# An antibody Fv against an AlpA-family transcriptional regulator

The starting design is an antibody Fv modelled across the helices and adjoining loops of an AlpA-family transcriptional regulator from Burkholderiaceae.

Target: MHPVISSLGTNLTDDRHLRPNAAAEYLGIGLSTLFKYAKYDPTFPKGIKLSTKCTVYSMRSLAEWVHSKRAA

Starting design: VH: DVQLKQSGPGLVQPSQSLSITCTVSGFSLTSKGVHWVRQSPGKGLEWLGVIGQSGSIDYNAAFISRLTISKDNSKSQVFFKMNSLQANDTGIYYCGRKLFLGIIDYWGQGTSVTVSS VL: DIQMTQTTSSLSASLGDRVTISCRASQDILDFLNWYQQKPDGTVKLLIYYASTLQSGVPSRFSGSGSGTDYSLTISNLEQEDIATYFCQQGIGRPVTFGGGTKLEIK

Computed backbone of the complex, before any changes:
Amino acid sequence: MHPVISSLGTNLTDDRHLRPNAAAEYLGIGLSTLFKYAKYDPTFPKGIKLSTKCTVYSMRSLAEWVHSKRAA
Amino acid sequence: DVQLKQSGPGLVQPSQSLSITCTVSGFSLTSKGVHWVRQSPGKGLEWLGVIGQSGSIDYNAAFISRLTISKDNSKSQVFFKMNSLQANDTGIYYCGRKLFLGIIDYWGQGTSVTVSS
Amino acid sequence: DIQMTQTTSSLSASLGDRVTISCRASQDILDFLNWYQQKPDGTVKLLIYYASTLQSGVPSRFSGSGSGTDYSLTISNLEQEDIATYFCQQGIGRPVTFGGGTKLEIK
């Protein structure tokens, strides 16, 4: 767990935020597939830019997205 | 066939380190990660941490100060090391293949660990 | 942390019975609830994932149900090989957490 992800989740909600590699692993997909979803799937959670090259994803939002795809 | 085979010592003296190697077959560690879970008489099943396919690691905060997980993709091995064992660390330690969202679809046979007083 | 509760710690039933094991989460886990079987020799296998999806190779007498915070595992037509401890587990949060287990015995 990266300190930035843990701190962000602790400060705002009980939700953790994941860098792209960890987000892909949480979803069980490859990193390139994550970026394809982020670019081309309008339902995919928007990343939160912490800096110009540091994007993180809400773990809760990723779980909700998976749930919506399987429930549909 | 997916298999996770565990090795490591079963009897550990207090304050010593526990090392377990989980050797996997039927899948690549570059494709799927591995969870570590233990079972103790007093606390049941406890999640200890996970190492993902990219090598990223997430530890249970309760263990992060004394636990190291690592892997060697070319040897199909995941390594678990926990320091400063005490009697309440007695239990069965498992590795398991990570799927998405915390699913553990195949489990190792378990390593029974006794910390002698 | 998301707490998982199995209020029944042990359960006795007869061969051929239908048994139901309950599991409650401390918050909505969006059906990301898994069930595991631990045999007396310590071997563990996945039975059900995503609340109700049967893992490949698991007998159809096992089924899962529930949503939100309340989930159940049902074993129909109980067989001798079903003697085991059954654990629920949420995979949505960190840490990953398990229920306390329900030990099933055949009387």

Numbering runs sequentially along each chain rather than by an antibody scheme. Binder residues are marked VH or VL, and unmarked residues belong to the target. All structures and binding effects described here come from computation, not experiment.

CDR-H2 makes hydrogen bonds around Glu25 and a salt bridge to Arg16, while CDR-H3 reaches Tyr26 and Leu27. CDR-L1 and CDR-L2 lie along the helix bearing Ala63, Val66, His67 and Arg70, and CDR-L3 touches Arg16, Tyr26 and Met59. Each step makes one swap in the running best, initially this design.

## CDR-H3 and CDR-L1 at Ala63 and Val66

The first step, VH L101A, is a large predicted setback. VH Leu101 packs against Tyr26, Ala63 and Val66 and shares a main-chain hydrogen bond with Tyr26. The alanine variant has no reliable pose. Alanine could still make that bond, so the missing nonpolar bulk is the likely cause.

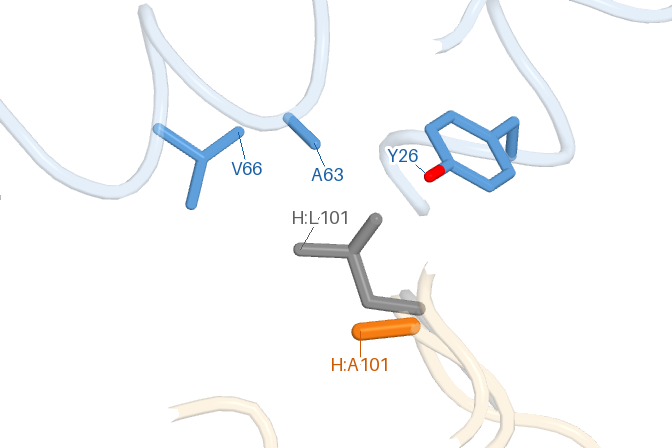
VH L101A, laid onto the earlier pose beside Tyr26, Ala63 and Val66, with the old side chain gray, the new one orange and target residues blue. Only one of the repeated predictions is pictured each time, with dashes for its possible hydrogen bonds; the text counts only contacts that most of the models share.

Predicted binding after VL F32E deteriorates sharply. The ring of VL Phe32 covers Ala63, Val66 and His67, whereas the glutamate variant cannot be placed with confidence. A carboxylate is costly to strip of water and probably suits this largely nonpolar surface poorly.

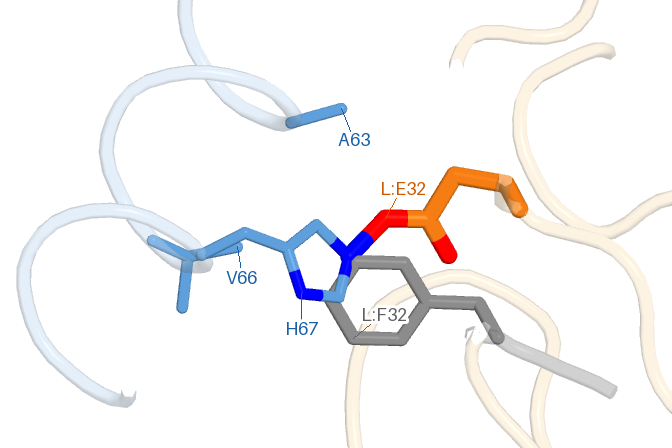
VL F32E beside Ala63, Val66 and His67.

## CDR-H2 and the VL contacts along the helix

For VH G52R, the computed call is binding greatly weakened relative to the running best. VH Gly52 only grazes Glu25, and with arginine no dependable pose emerges. The opposite charges might seem well matched, but there may simply be no room for a side chain.

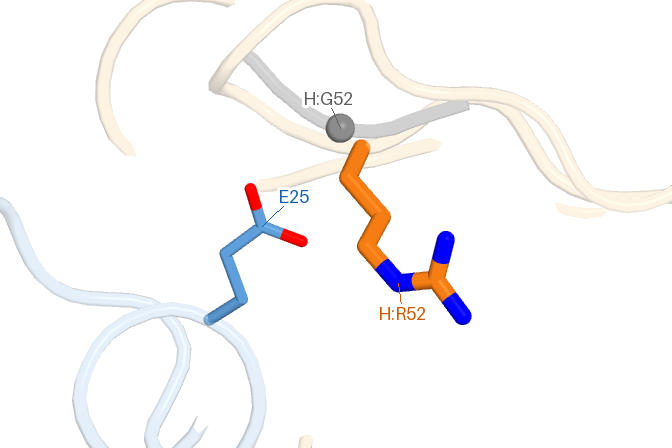
VH G52R near Glu25.

With VL Y50Q in place, the target is predicted to be engaged about as well as before. VL Tyr50 hydrogen-bonds to His67 and packs against Arg70. Glutamine gives up the His67 bond but keeps the packing and bonds to Arg70 through its main chain. VL Ser52 also bonds to Arg70, and VL Leu30 reaches Ala63. The exchanges appear to balance, and tyrosine stays.

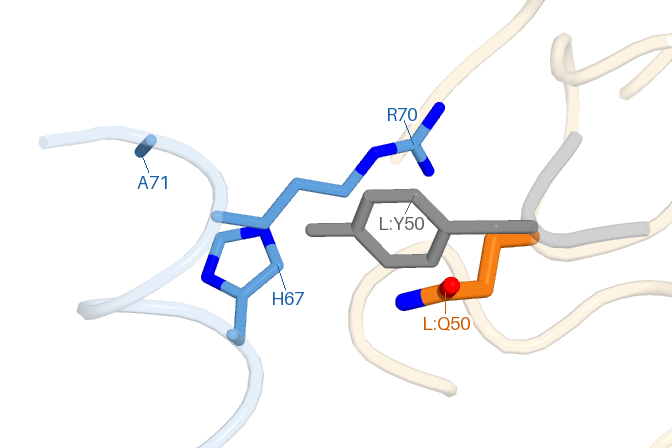
VL Y50Q with His67, Arg70 and Ala71.

VH I57R amounts to a neutral change in the model. Neither isoleucine nor arginine makes lasting contact with the target, so the added charge has no evident partner. The swap is not kept.

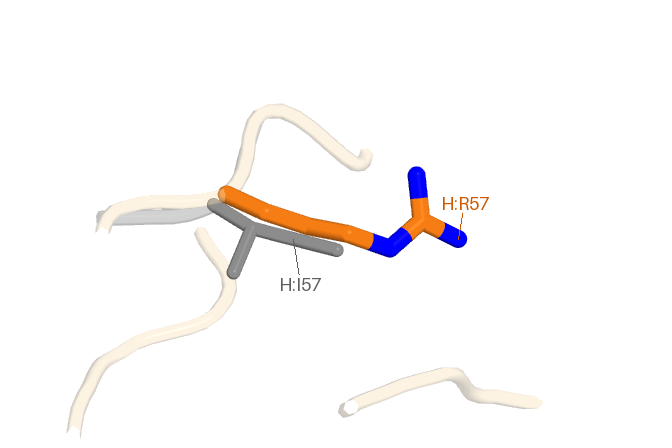
VH I57R, with no target residue close enough to draw.

After VL F32T, binding is expected to deteriorate. Threonine holds none of the ring's contacts with Ala63, Val66 and His67. Neighbours partly fill in: VL Leu30 meets Ala63, and VL Tyr50 meets Val66 while shifting its hydrogen bond to the His67 main chain. Together with the glutamate result, this suggests that the patch needs a broad nonpolar cover.

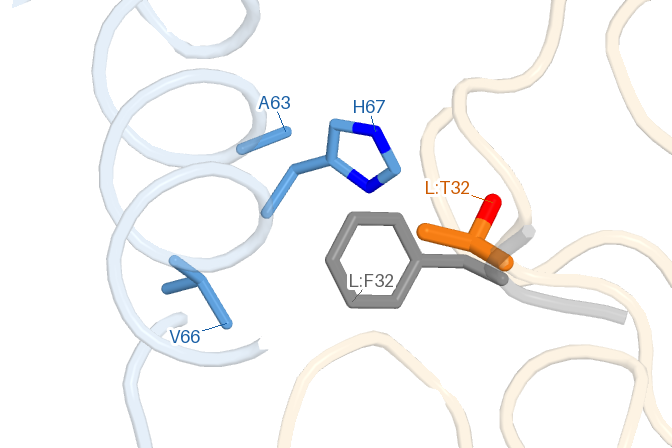
VL F32T beside Ala63, Val66 and His67.

## CDR-H3, CDR-L3 and CDR-L2

The call on VH F100M is improved predicted binding. VH Phe100 rests on Leu27, whereas methionine touches both Leu27 and Val66, and VL Leu30 gains contact with Ala63. A flexible nonpolar chain plausibly follows this surface more closely than a rigid ring. This variant becomes the running best.

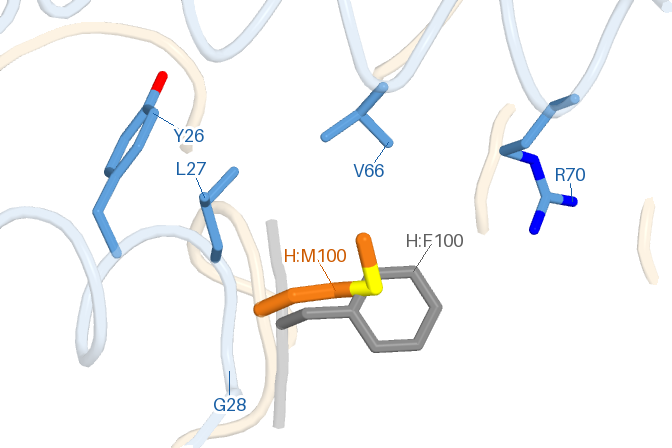
VH F100M among Tyr26, Leu27, Gly28, Val66 and Arg70.

With VL R94K, modelled engagement is far poorer than in the running best. VL Arg94 lies against Arg16 and Met59, despite sharing the charge of Arg16, and the lysine variant finds no trustworthy pose. Charge is conserved, so shape may be what matters: flat guanidinium groups can stack on one another, which lysine's ammonium group cannot imitate.

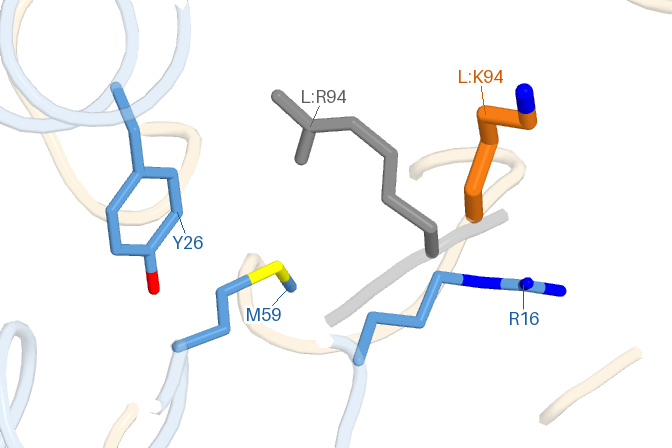
VL R94K with Arg16, Tyr26 and Met59.

VL G93R comes out as a major predicted setback. VL Gly93 just brushes Met59, and arginine leaves the placement of the Fv uncertain. Crowding or a changed loop shape could be responsible, but the contacts do not settle the matter.

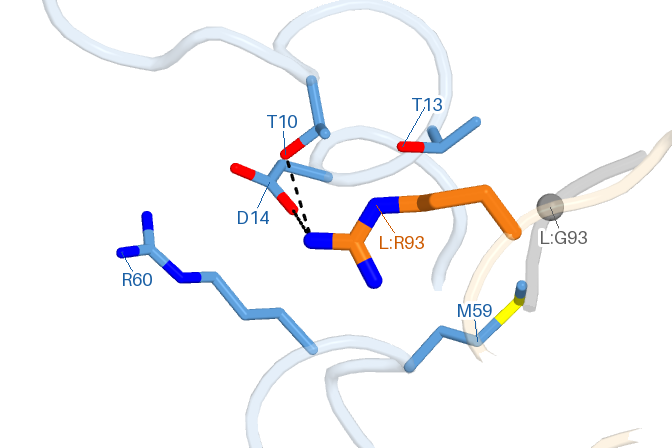
VL G93R with Thr10, Thr13, Asp14, Met59 and Arg60.

Computed binding after VL T53S remains comparable. In the running best, VL Thr53 has only glancing contact with Arg70, and serine forms a hydrogen bond to it. Such a bond probably gains little in competition with water. Threonine is retained.

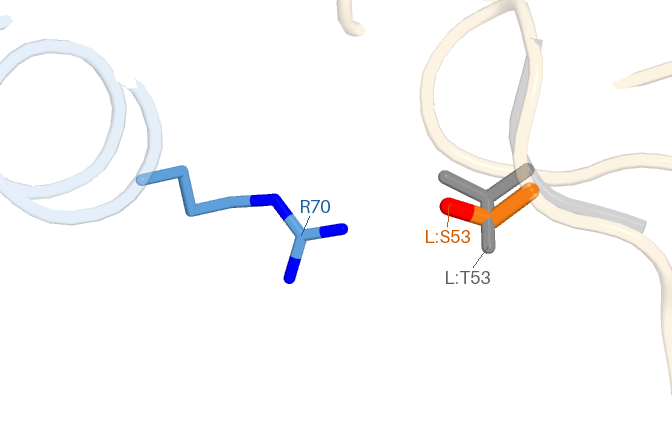
VL T53S beside Arg70.

## The VH loops around Glu25 and Tyr26

For VH G52D, the prediction is much weaker binding. The light touch of VH Gly52 on Glu25 gives way to a complex with no settled pose. Repulsion from Glu25 may contribute, but positively charged arginine also fares badly, which points to limited space as the shared cause.

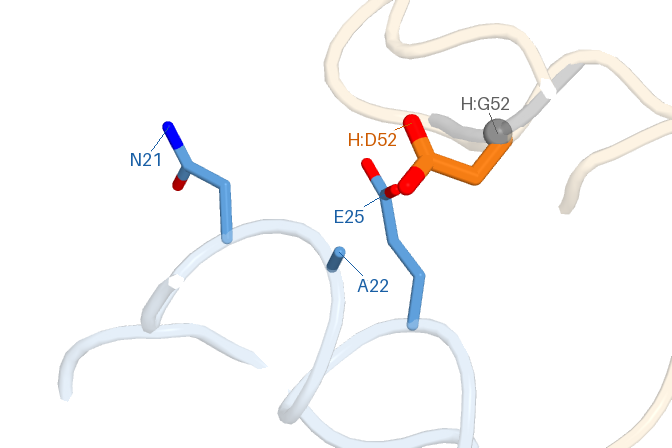
VH G52D, laid onto the earlier pose, with Asn21, Ala22 and Glu25.

With VH L101Y, the target is expected to be held far less well. Leucine's fit against Tyr26, Ala63 and Val66 is replaced by no convincing arrangement. Taken with alanine, the result suggests a site of defined size, underfilled by a methyl group and ill suited to a long, polar-tipped ring.

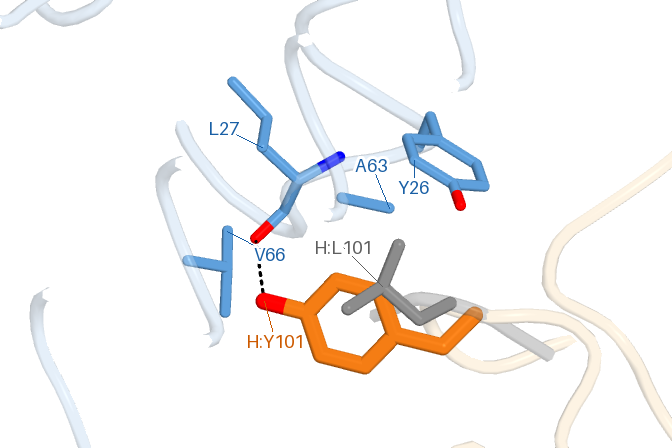
VH L101Y among Tyr26, Leu27, Ala63 and Val66.

VH S56I is a predicted improvement. VH Ser56 offers a hydrogen bond to Glu25, while isoleucine packs against Asn21, Ala22 and Glu25, and VL Ile92 picks up contact with Arg60. Polar residues have carbon surfaces too, and covering this stretch of helix seems worth more than the serine's bond. The swap joins VH F100M in the running best.

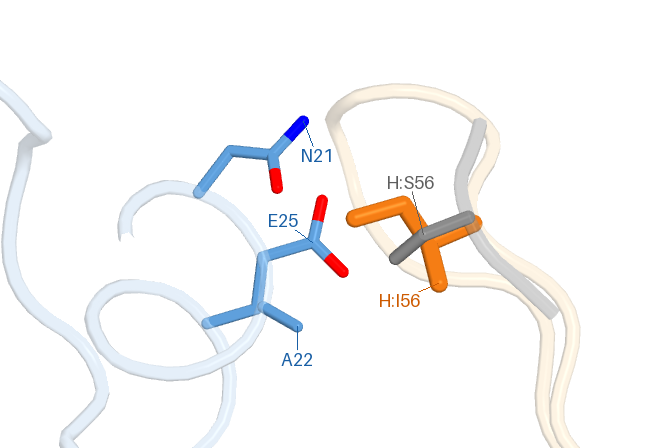
VH S56I against Asn21, Ala22 and Glu25.

Modelled binding after VH S54Y improves. VH Ser54 bonds to Glu25 through both side chain and main chain. Tyrosine keeps the main-chain bond, packs on Asn21, Glu25 and Leu31, and hydrogen-bonds to the Leu31 backbone. The main chains of VH Gly55 and VH Ile56 now bond to Glu25 as well. These gains apparently outweigh the loss of the Arg60 contacts made by VL Asp28 and VL Ile92, and the swap is carried forward.

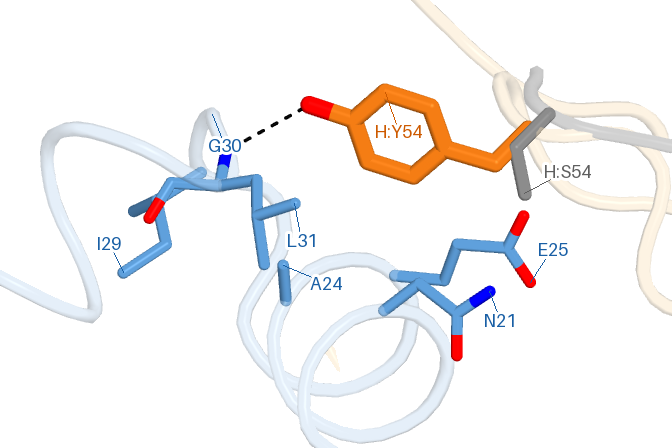
VH S54Y with Asn21, Ala24, Glu25, Ile29, Gly30 and Leu31.

The computed verdict on VH G52V is greatly weakened binding. Valine packs against Glu25, which glycine hardly touches, but the main chains of VH Tyr54 and VH Gly55 lose their bonds to Glu25, and VH Gln53 loses its bond to the Ile29 backbone. Even an uncharged side chain seems to wedge the loop out of position, consistent with the arginine and aspartate results.

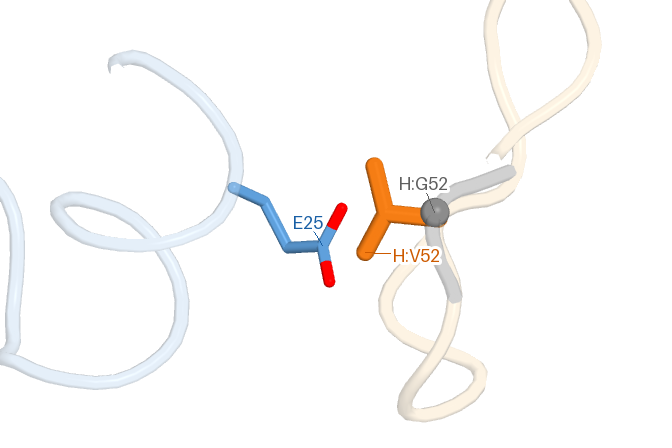
VH G52V beside Glu25, with the old binder laid onto the new pose.

## CDR-L2 at His67 and Arg70

With VL Y50F in place, predicted engagement matches the running best. Phenylalanine still packs on Arg70 but lacks the hydroxyl for bonding to His67. The bonds from VH Lys98 to the Glu25 backbone and from the VL Leu30 main chain to His67 also disappear, at no evident cost. As with glutamine, the tyrosine's hydrogen bond looks dispensable, though the swap is not adopted.

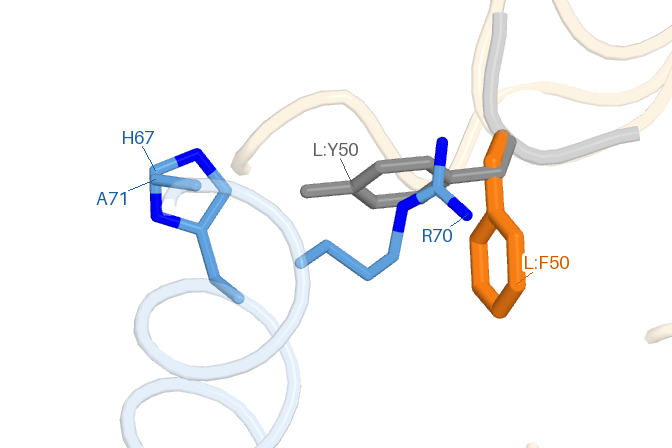
VL Y50F with His67, Arg70 and Ala71.

## What the target asks of a binder

The best design overall carries VH S54Y/S56I/F100M and is predicted to bind far better than the start, with a confidently modelled interface.

Final design: VH: DVQLKQSGPGLVQPSQSLSITCTVSGFSLTSKGVHWVRQSPGKGLEWLGVIGQYGIIDYNAAFISRLTISKDNSKSQVFFKMNSLQANDTGIYYCGRKLMLGIIDYWGQGTSVTVSS VL: DIQMTQTTSSLSASLGDRVTISCRASQDILDFLNWYQQKPDGTVKLLIYYASTLQSGVPSRFSGSGSGTDYSLTISNLEQEDIATYFCQQGIGRPVTFGGGTKLEIK

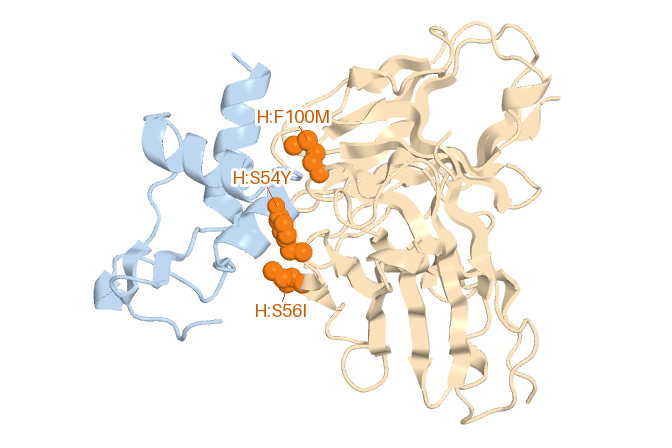
The final complex, with the target pale blue, the binder pale orange and the side chains that differ from the start as orange spheres.

The predictions favor well-fitted nonpolar side chains over Tyr26 and the Ala63–His67 stretch: leucine at VH 101, flexible methionine at VH 100 and a phenylalanine ring at VL 32. In the final model these lie on Tyr26, on Val66, and across Ala63, Val66 and His67, respectively. Arginine is preferred to lysine at VL 94, against Arg16, Tyr26 and Met59.

Around Glu25, they favor tyrosine at VH 54 and isoleucine at VH 56, which cover the helix while the CDR-H2 main chain supplies hydrogen bonds. Glycine at VH 52 appears to permit that close approach. The salt bridge from VH Asp58 to Arg16 and the bonds from VH Gln53 and VH Lys98 to the target's backbone are also present, but no step changes those residues.

The predictions argue against adding a side chain at VH 52, placing arginine at VL 93, shrinking or enlarging VH Leu101, and putting a small polar or acidic residue at VL 32. VL 50, VL 53 and VH 57 tolerate the swaps tried but gain nothing from them.